Client: The target is the 4-fold beta flower protein from Gammaproteobacteria.

Target sequence: MNVLITHQFNFQMQNIPEQLRQEVFNLFNFASAASRDEIVNAPFVTNIVSQSGDIFTMLGENVRIFCSFSSPDSDDLFFLDVSEVKLSNPTFDKRVKADDISLFNVQGRPVAYVSDGSEQVIYLFNGLPVAYIDGNNNVYGFNGKHLGWFEDNILWDHHGGRVGFTKSSYCGFTSFEPFKGFKQFKPFKAYAQYAPYKPYKGYSNSNSDLEAWLMQGR

Starting minibinder: MEPIIKRLQPVFLDFLSELINNPEELGFSPEEVEEDKKIYKKIKKAYEKGKHDQSVLKDILDFLKQL

Structure prediction before any mutation:
Amino acid sequence: MNVLITHQFNFQMQNIPEQLRQEVFNLFNFASAASRDEIVNAPFVTNIVSQSGDIFTMLGENVRIFCSFSSPDSDDLFFLDVSEVKLSNPTFDKRVKADDISLFNVQGRPVAYVSDGSEQVIYLFNGLPVAYIDGNNNVYGFNGKHLGWFEDNILWDHHGGRVGFTKSSYCGFTSFEPFKGFKQFKPFKAYAQYAPYKPYKGYSNSNSDLEAWLMQGR
Amino acid sequence: MEPIIKRLQPVFLDFLSELINNPEELGFSPEEVEEDKKIYKKIKKAYEKGKHDQSVLKDILDFLKQL
């Protein structure tokens, strides 16, 4: 998109701490390289005014950018304003519970999260329910397929390989976590397969991509 | 700038009208929206006068930052 900056945006950048300005630049670089559809479908984009997103936000870890497309058919995207996100004010995203657990792939990219509640459902960040965790740490798809285990803050495949991580178990830097989308209605659980015997837990990463591995249970 | 502000003013007024008339649906008490009525009147008056400038945009965005 052709990103246009307002006077308000430029003025409010002076109020952004220097250590956070890289987050703003990363969002600018994303928007500059992205199509309209890529922006509208991004997990860190949230409509604020109207269901069609006449004003929407792009959320970084510690910053928020207010955006609007110039018109329905324009390649112009306005960055209207920017603000620091207050860590002590979670009311903006009441759908995101403080105890939700983000899941990262082997590259340290956020892919999914475990929702805290009466059932431990795994959602992609767009809100799609893809799996659940039972009382014995088994990971099942809603189709009843056993996918593996969630133990020691690691998602384990059937070969003892590490397919996914939490922030506490990942050995490295993680990418920014996107804003969580609206949770879709979870399916009824199919009859669960018998859990196989756990393999020896290896020190190597799985060859499986975390998103693709989770989608097997759909 | 003025064309985007002219487009956003009525959309914002519709949104703010919904908040003022149904505050509990959006997680606010009726008391919390009394100041919102003042902003609604200000932006509506500006729109009726054909005022679509940066000061109008700033007022809209300052409100949205407090949500």

Consultant: Every structure and binding effect we discuss is computed, not measured.

Client: The first trial makes the binder mutations I4V, R7V, L57V and K65S. Ile4 touches the target's Phe78 and Leu57 grazes its Leu80, while Arg7 and Lys65 form salt bridges with its Asp54 and Asp81. Is the predicted grip weakened or strengthened?

Consultant: Greatly weakened, with no reliable placement on the target. Removing positive partners for those aspartates is a plausible cause, though the mutations can't be separated. The start remains our reference, the best design so far.

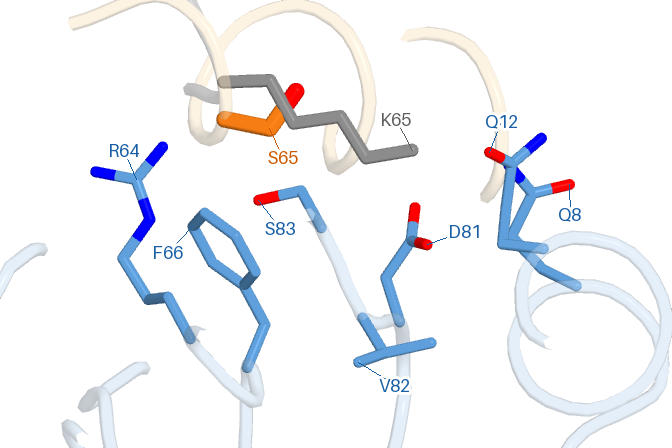
K65S near the target's Phe66 and Asp81, with the old side chain gray, the new one orange and target residues blue. In every panel, a dashed line is a polar contact in that particular model; the description keeps to bonds found in a majority of the models.

Client: What about L26Y, in a loop, with Q66A, in helix 3? Neither old residue has a steady target contact. Is predicted binding unchanged?

Consultant: No, it goes up, and this becomes the reference. Tyr26 reaches the target's Phe182, while Ala66 only brushes its Thr91. The added aromatic contact may explain the gain.

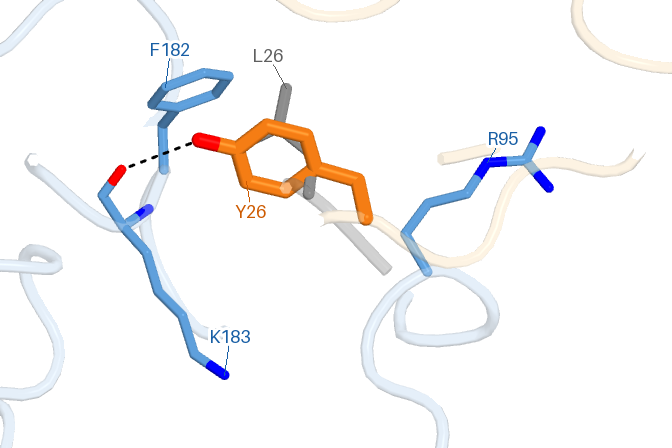
L26Y with the target's Arg95, Phe182 and Lys183.

Client: Take R7D, L19Q, K58H and K65D. Arg7 and Lys65 hold their salt bridges, Leu19 touches the target's Phe182, and Lys58 skims its Gln8. Is this variant predicted to bind more strongly than the reference?

Consultant: No, far more weakly, and no dependable complex emerges. Aspartates at 7 and 65 would face the target's own aspartates, so repulsion is a likely contributor.

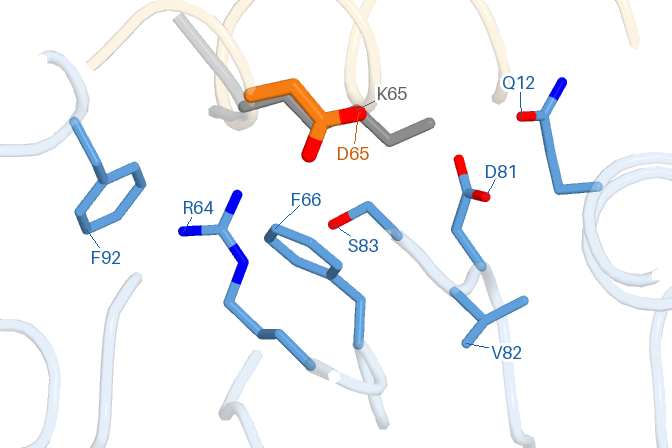
K65D beside the target's Arg64, Phe66 and Asp81.

Client: Next come I4L and Q54D. In helix 1, Ile4 rests against the target's Phe78; in helix 3, Gln54 just reaches its His7 and Gln8. Is this a predicted gain of affinity?

Consultant: Yes, affinity improves, and both are carried forward. Leu4 keeps the Phe78 contact, and the binder's Asp54 has no steady partner. Lys65 adds contacts with the target's Arg64 and Ser83, but Arg7 loses a hydrogen bond to its Ser68, leaving no clear explanation.

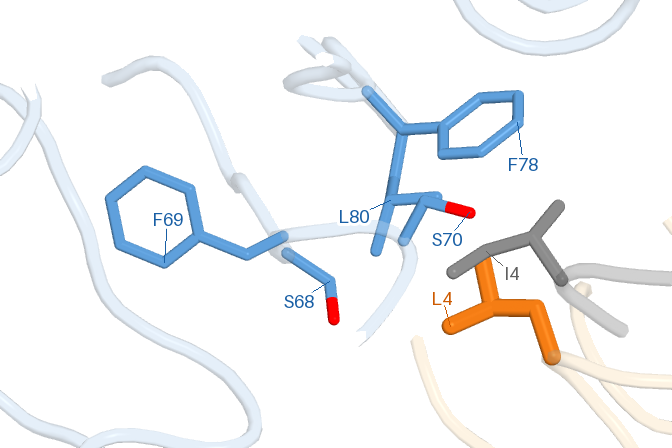
I4L among the target's Ser68, Phe78 and Leu80.

Client: How do E25D and L61F affect the modelled grip? The loop residue Glu25 bonds with the target's Lys183 and Lys186, and Leu61, in helix 3, lies against its Phe66, Leu80 and Asp81.

Consultant: They weaken it. Asp25 keeps the Lys186 salt bridge and hydrogen-bonds to the target's Ser118, but sits near its negative Glu119. Phe61 adds the target's Ile55 to its contacts. Charge repulsion or an overly bulky ring could outweigh those additions.

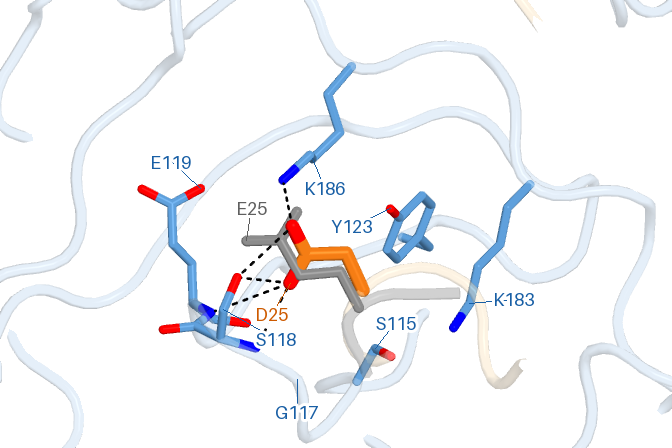
E25D near the target's Ser118, Glu119 and Lys186.

Client: Do R7F and L61M leave predicted binding unchanged? Arg7 pairs with the target's Asp54 and hydrogen-bonds to the backbone of its Phe69 and Ser70. Leu61 covers the patch around its Phe66.

Consultant: No, binding goes down, and the binder shifts. Met61 keeps leucine's partners, but Phe7 merely leans on Ser70. A phenyl ring can't replace arginine's charge or hydrogen bonds, making R7F the likelier culprit.

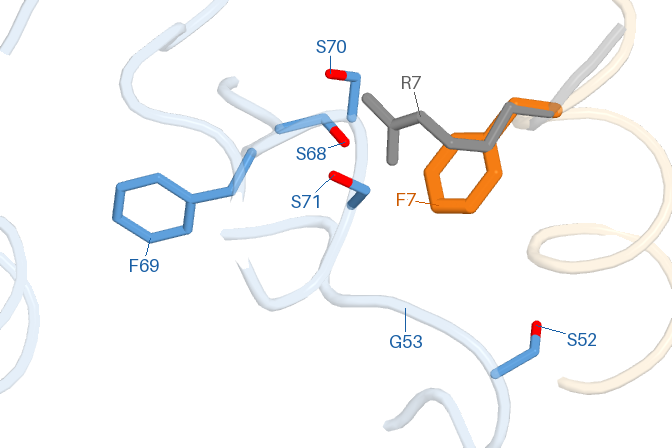
R7F with the target's Ser68, Phe69 and Ser70.

Client: Consider E18P, G27D, D54P and K58M. Glu18 touches the target's Phe185, Gly27 grazes its Lys94 and Arg95, and Lys58 brushes its Gln8. The binder's Asp54 has no partner. Is the variant a stronger binder in the prediction?

Consultant: No, weaker. Met58 settles against Gln8, but the other new residues find no steady contact, and the binder's Leu64 leaves the target's Phe66. Prolines may disturb helices 1 and 3, since they lack a backbone hydrogen-bond donor.

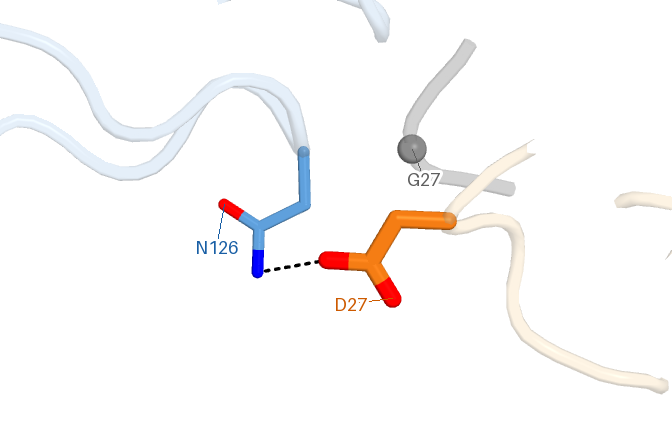
G27D with the target's Asn126.

Client: Are M1E, S17T, E18K and Y26L expected to raise affinity? Met1 touches the target's Thr6 and Phe78, Ser17 is free, and Glu18 meets its Phe185. Tyr26 now lies against the target's Lys183, with a backbone hydrogen bond to its Arg95.

Consultant: No, they reduce predicted affinity. Glu1 keeps Thr6 and bonds to the target's His7 backbone, but loses Phe78. Thr17, Lys18 and Leu26 have no lasting contacts. Losing the hydrophobic contact at position 1 and the ring at 26 could both matter.

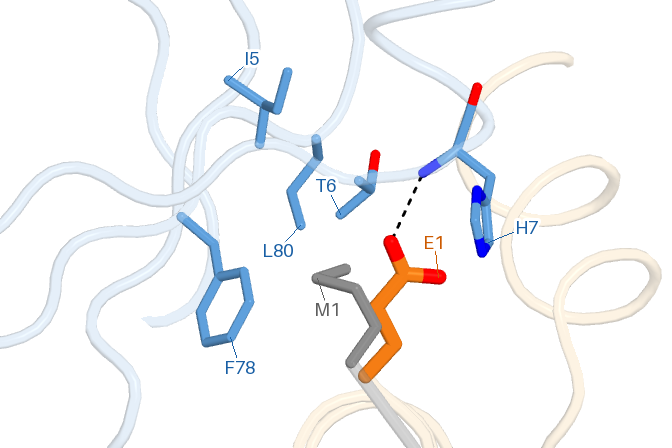
M1E near the target's Thr6, His7 and Phe78.

Client: Suppose Y26L comes with L61I instead. Tyr26 meets the target's Arg95 and Lys183, and Leu61 its Phe66, Leu80 and Asp81. Does the computed grip tighten or loosen?

Consultant: It loosens. Ile61 keeps the same partners, but Leu26 disengages, the binder moves, and its Phe28 leaves Arg95. Tyrosine may help anchor this loop, although isoleucine's branching close to the backbone could also suit helix 3 poorly.

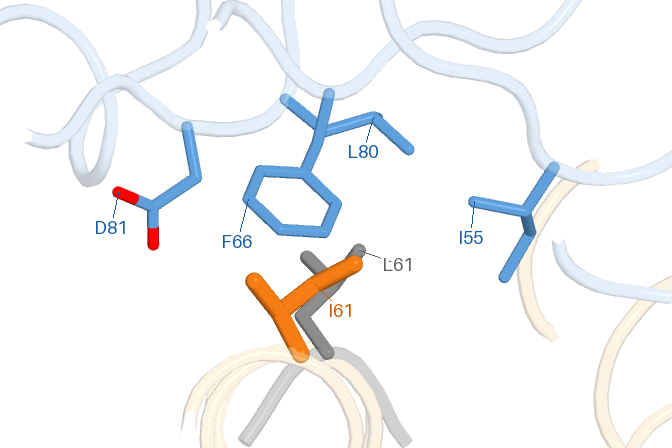
L61I against the target's Phe66, Leu80 and Asp81.

Client: F15V and Y26S replace Phe15, in helix 1 against the target's Val49 and Phe182, and that same loop tyrosine. Does predicted binding stay the same?

Consultant: No, it falls. The binder repositions, with Val15 touching the target's Phe92 instead. Ser26 retains the backbone bond to Arg95 but loses Lys183. Small side chains probably can't cover the surface that the rings did.

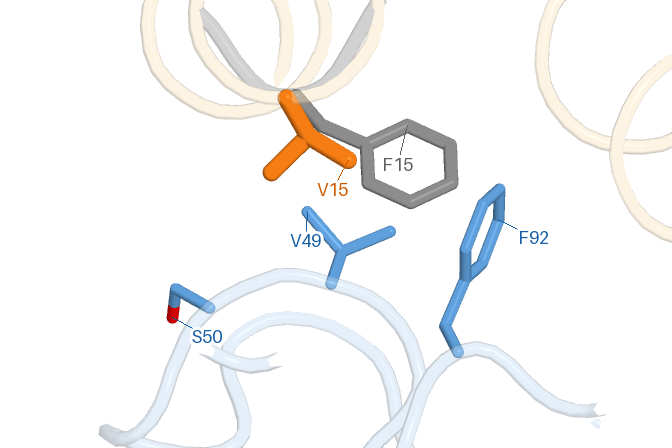
F15V with the target's Val49, Ser50 and Phe92.

Client: With E25Q and K58E, is the design predicted to outdo the reference? Glu25 has its backbone bond to the target's Lys183 and salt bridge to its Lys186, while Lys58 scarcely reaches its Gln8.

Consultant: No, it is about equivalent, so the reference stays. Gln25 loses its contacts, and Glu58 rests against Gln8. The Lys186 salt bridge seems dispensable, unless the mutations offset each other.

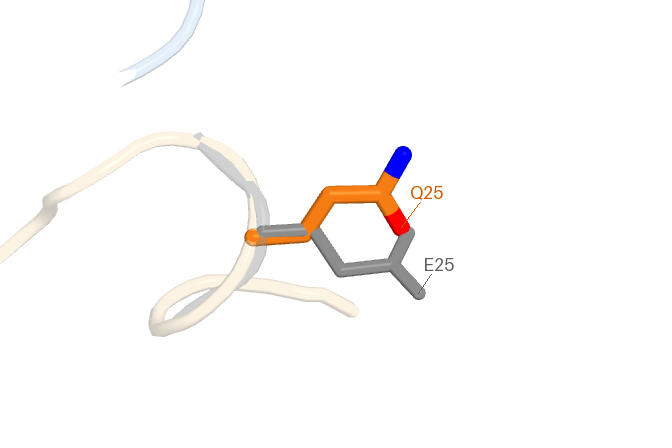
E25Q, with no target residue close enough to be drawn.

Client: Do L4I and A46D bring a computed gain in affinity? Leu4 touches the target's Phe78, and Ala46, in helix 2, has no target contact.

Consultant: No, affinity is essentially unchanged, and neither is kept. Ile4 still meets Phe78, and Asp46 stays out of contact. Either hydrophobic isomer appears acceptable at position 4, so the earlier gain can't safely be credited to I4L.

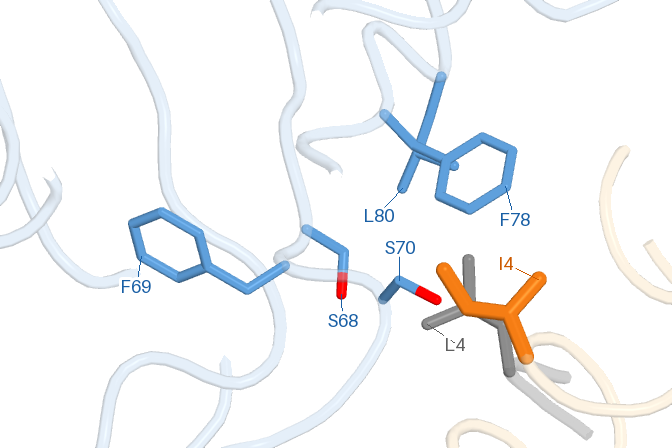
L4I beside the target's Ser68, Phe78 and Leu80.

Client: What do G27D and K65I do to the predicted hold? Gly27 skims the target's Lys94 and Arg95. Lys65 contacts its Arg64, Phe66 and Ser83, besides the salt bridge to its Asp81.

Consultant: They weaken it. Asp27 only grazes Arg95, and Ile65 retains just Phe66. Isoleucine can mimic lysine's hydrocarbon stem but not its charged tip, which probably matters here. Losing glycine's flexibility in the loop may also hurt.

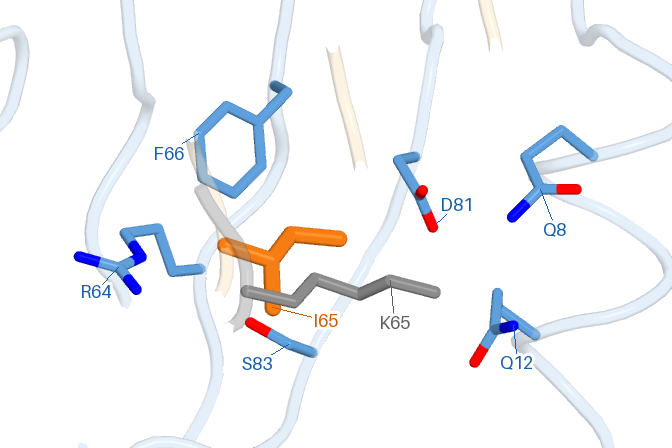
K65I near the target's Phe66, Asp81 and Ser83.

Client: I60M and L61M are neighbors in helix 3. Ile60 brushes the target's Ile55, and Leu61 sits on its Phe66, Leu80 and Asp81. Is modelled binding unaffected?

Consultant: No, it goes up, giving a new reference. Met60 has no steady contact, and Met61 keeps leucine's partners. Nearby, the binder's Leu57 gains the target's Thr6 and Leu80, and Lys58 gains its Gln8. Flexible methionines may let the helix settle better. This also suggests R7F caused the earlier loss alongside L61M.

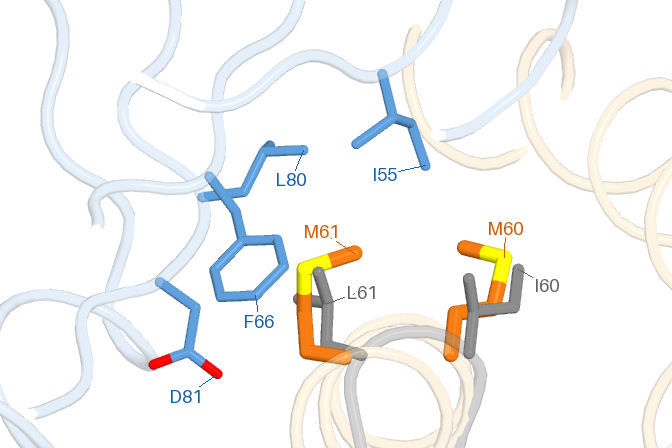
L61M and I60M with the target's Ile55, Phe66, Leu80 and Asp81.

Client: Now take F15M, E24L, K65P and L67M. Phe15 touches the target's Val49 and Phe185, Glu24 grazes its Lys97, Lys65 pairs with its Asp81, and Leu67 meets its Phe182. Is this predicted to be a stronger binder?

Consultant: No, much weaker, with no trustworthy binding position. Proline at 65 removes the salt bridge and could distort the end of helix 3, though the other mutations may share the blame.

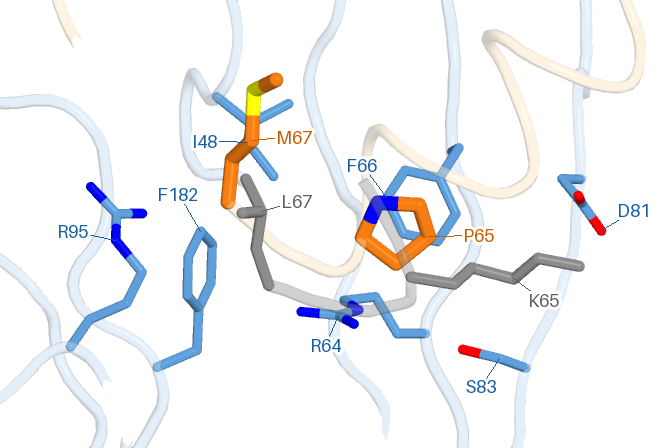
K65P and L67M near the target's Phe66, Asp81 and Phe182.

Client: Would M1I, R7Y, F28Y and K65R improve predicted affinity? Met1 touches the target's Thr6 and Phe78, and Phe28 its Arg95. Arg7 and Lys65 still pair with its Asp54 and Asp81.

Consultant: No, they reduce it, and the binder shifts. Arg65 preserves its salt bridge, but Ile1 loses Thr6 and Tyr28 lets go of Arg95. Tyr7 hydrogen-bonds to Asp54, without arginine's charge or its bonds to the target's Ser68, Phe69 and Ser70. That loss plausibly contributes, as in the other changes at position 7.

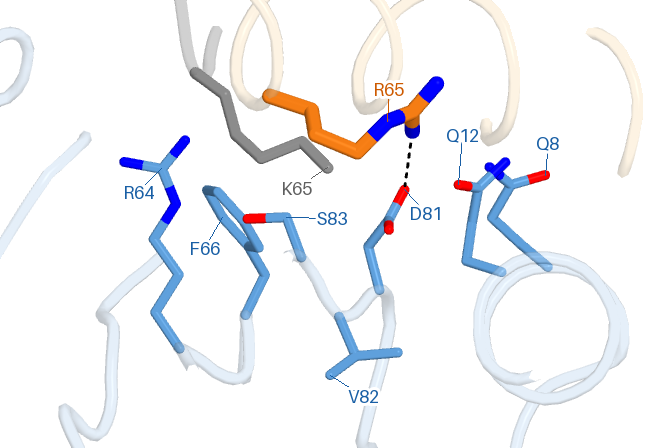
K65R among the target's Gln12, Arg64, Asp81 and Ser83.

Client: Do E18N, D36N, I39L and K45D weaken or strengthen the expected grip? Glu18 touches the target's Phe185, and the others lie in helix 2 without steady target contacts.

Consultant: They strengthen it, and all are kept. Asn18 hydrogen-bonds to the target's Asp100 and Lys183, while helix 2's new residues remain unengaged. The binder shifts, bringing Phe15 against the target's Arg95, Val96 and Ala98, as Leu64 leaves its Ile48 and Ile55. A neutral amide may suit these oppositely charged partners better than glutamate, but E18N isn't isolated.

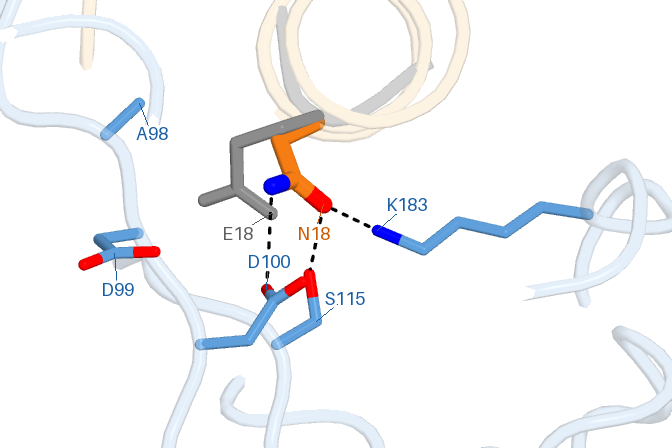
E18N with the target's Ala98, Asp100 and Lys183.

Client: Which design is best overall?

Consultant: This last one, with a confidently modelled interface and far better predicted binding than the start. It carries I4L, E18N, L26Y, D36N, I39L, K45D, Q54D, I60M, L61M and Q66A.

Final sequence: MEPLIKRLQPVFLDFLSNLINNPEEYGFSPEEVEENKKLYKKIKDAYEKGKHDDSVLKDMMDFLKAL

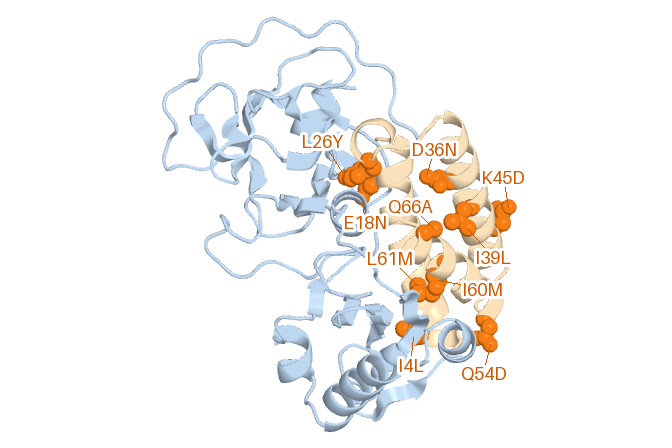
The whole final complex, with the target pale blue, the binder pale orange and side chains that differ from the start as orange spheres.

Client: What does this target want from a binder?

Consultant: The predictions favor Arg7 and Lys65 as positive partners for the target's Asp54 and Asp81. Every variant changing either does worse, though always with other mutations present.

They also favor hydrophobic side chains along the target's strands: Met1 and leucine or isoleucine at 4 against Phe78, and Leu57 and Met61 against Leu80, with methionine also at 60. Aromatic Phe15, Tyr26 and Phe28 gather around the target's Arg95, and a neutral hydrogen-bonding residue at 18 suits its Asp100 and Lys183.

The patterns to avoid, judging from these combined mutations, are acidic or uncharged residues at 7 and 65, prolines in the contacting helices, aspartate replacing Gly27, and loss of the rings at 15 and 26.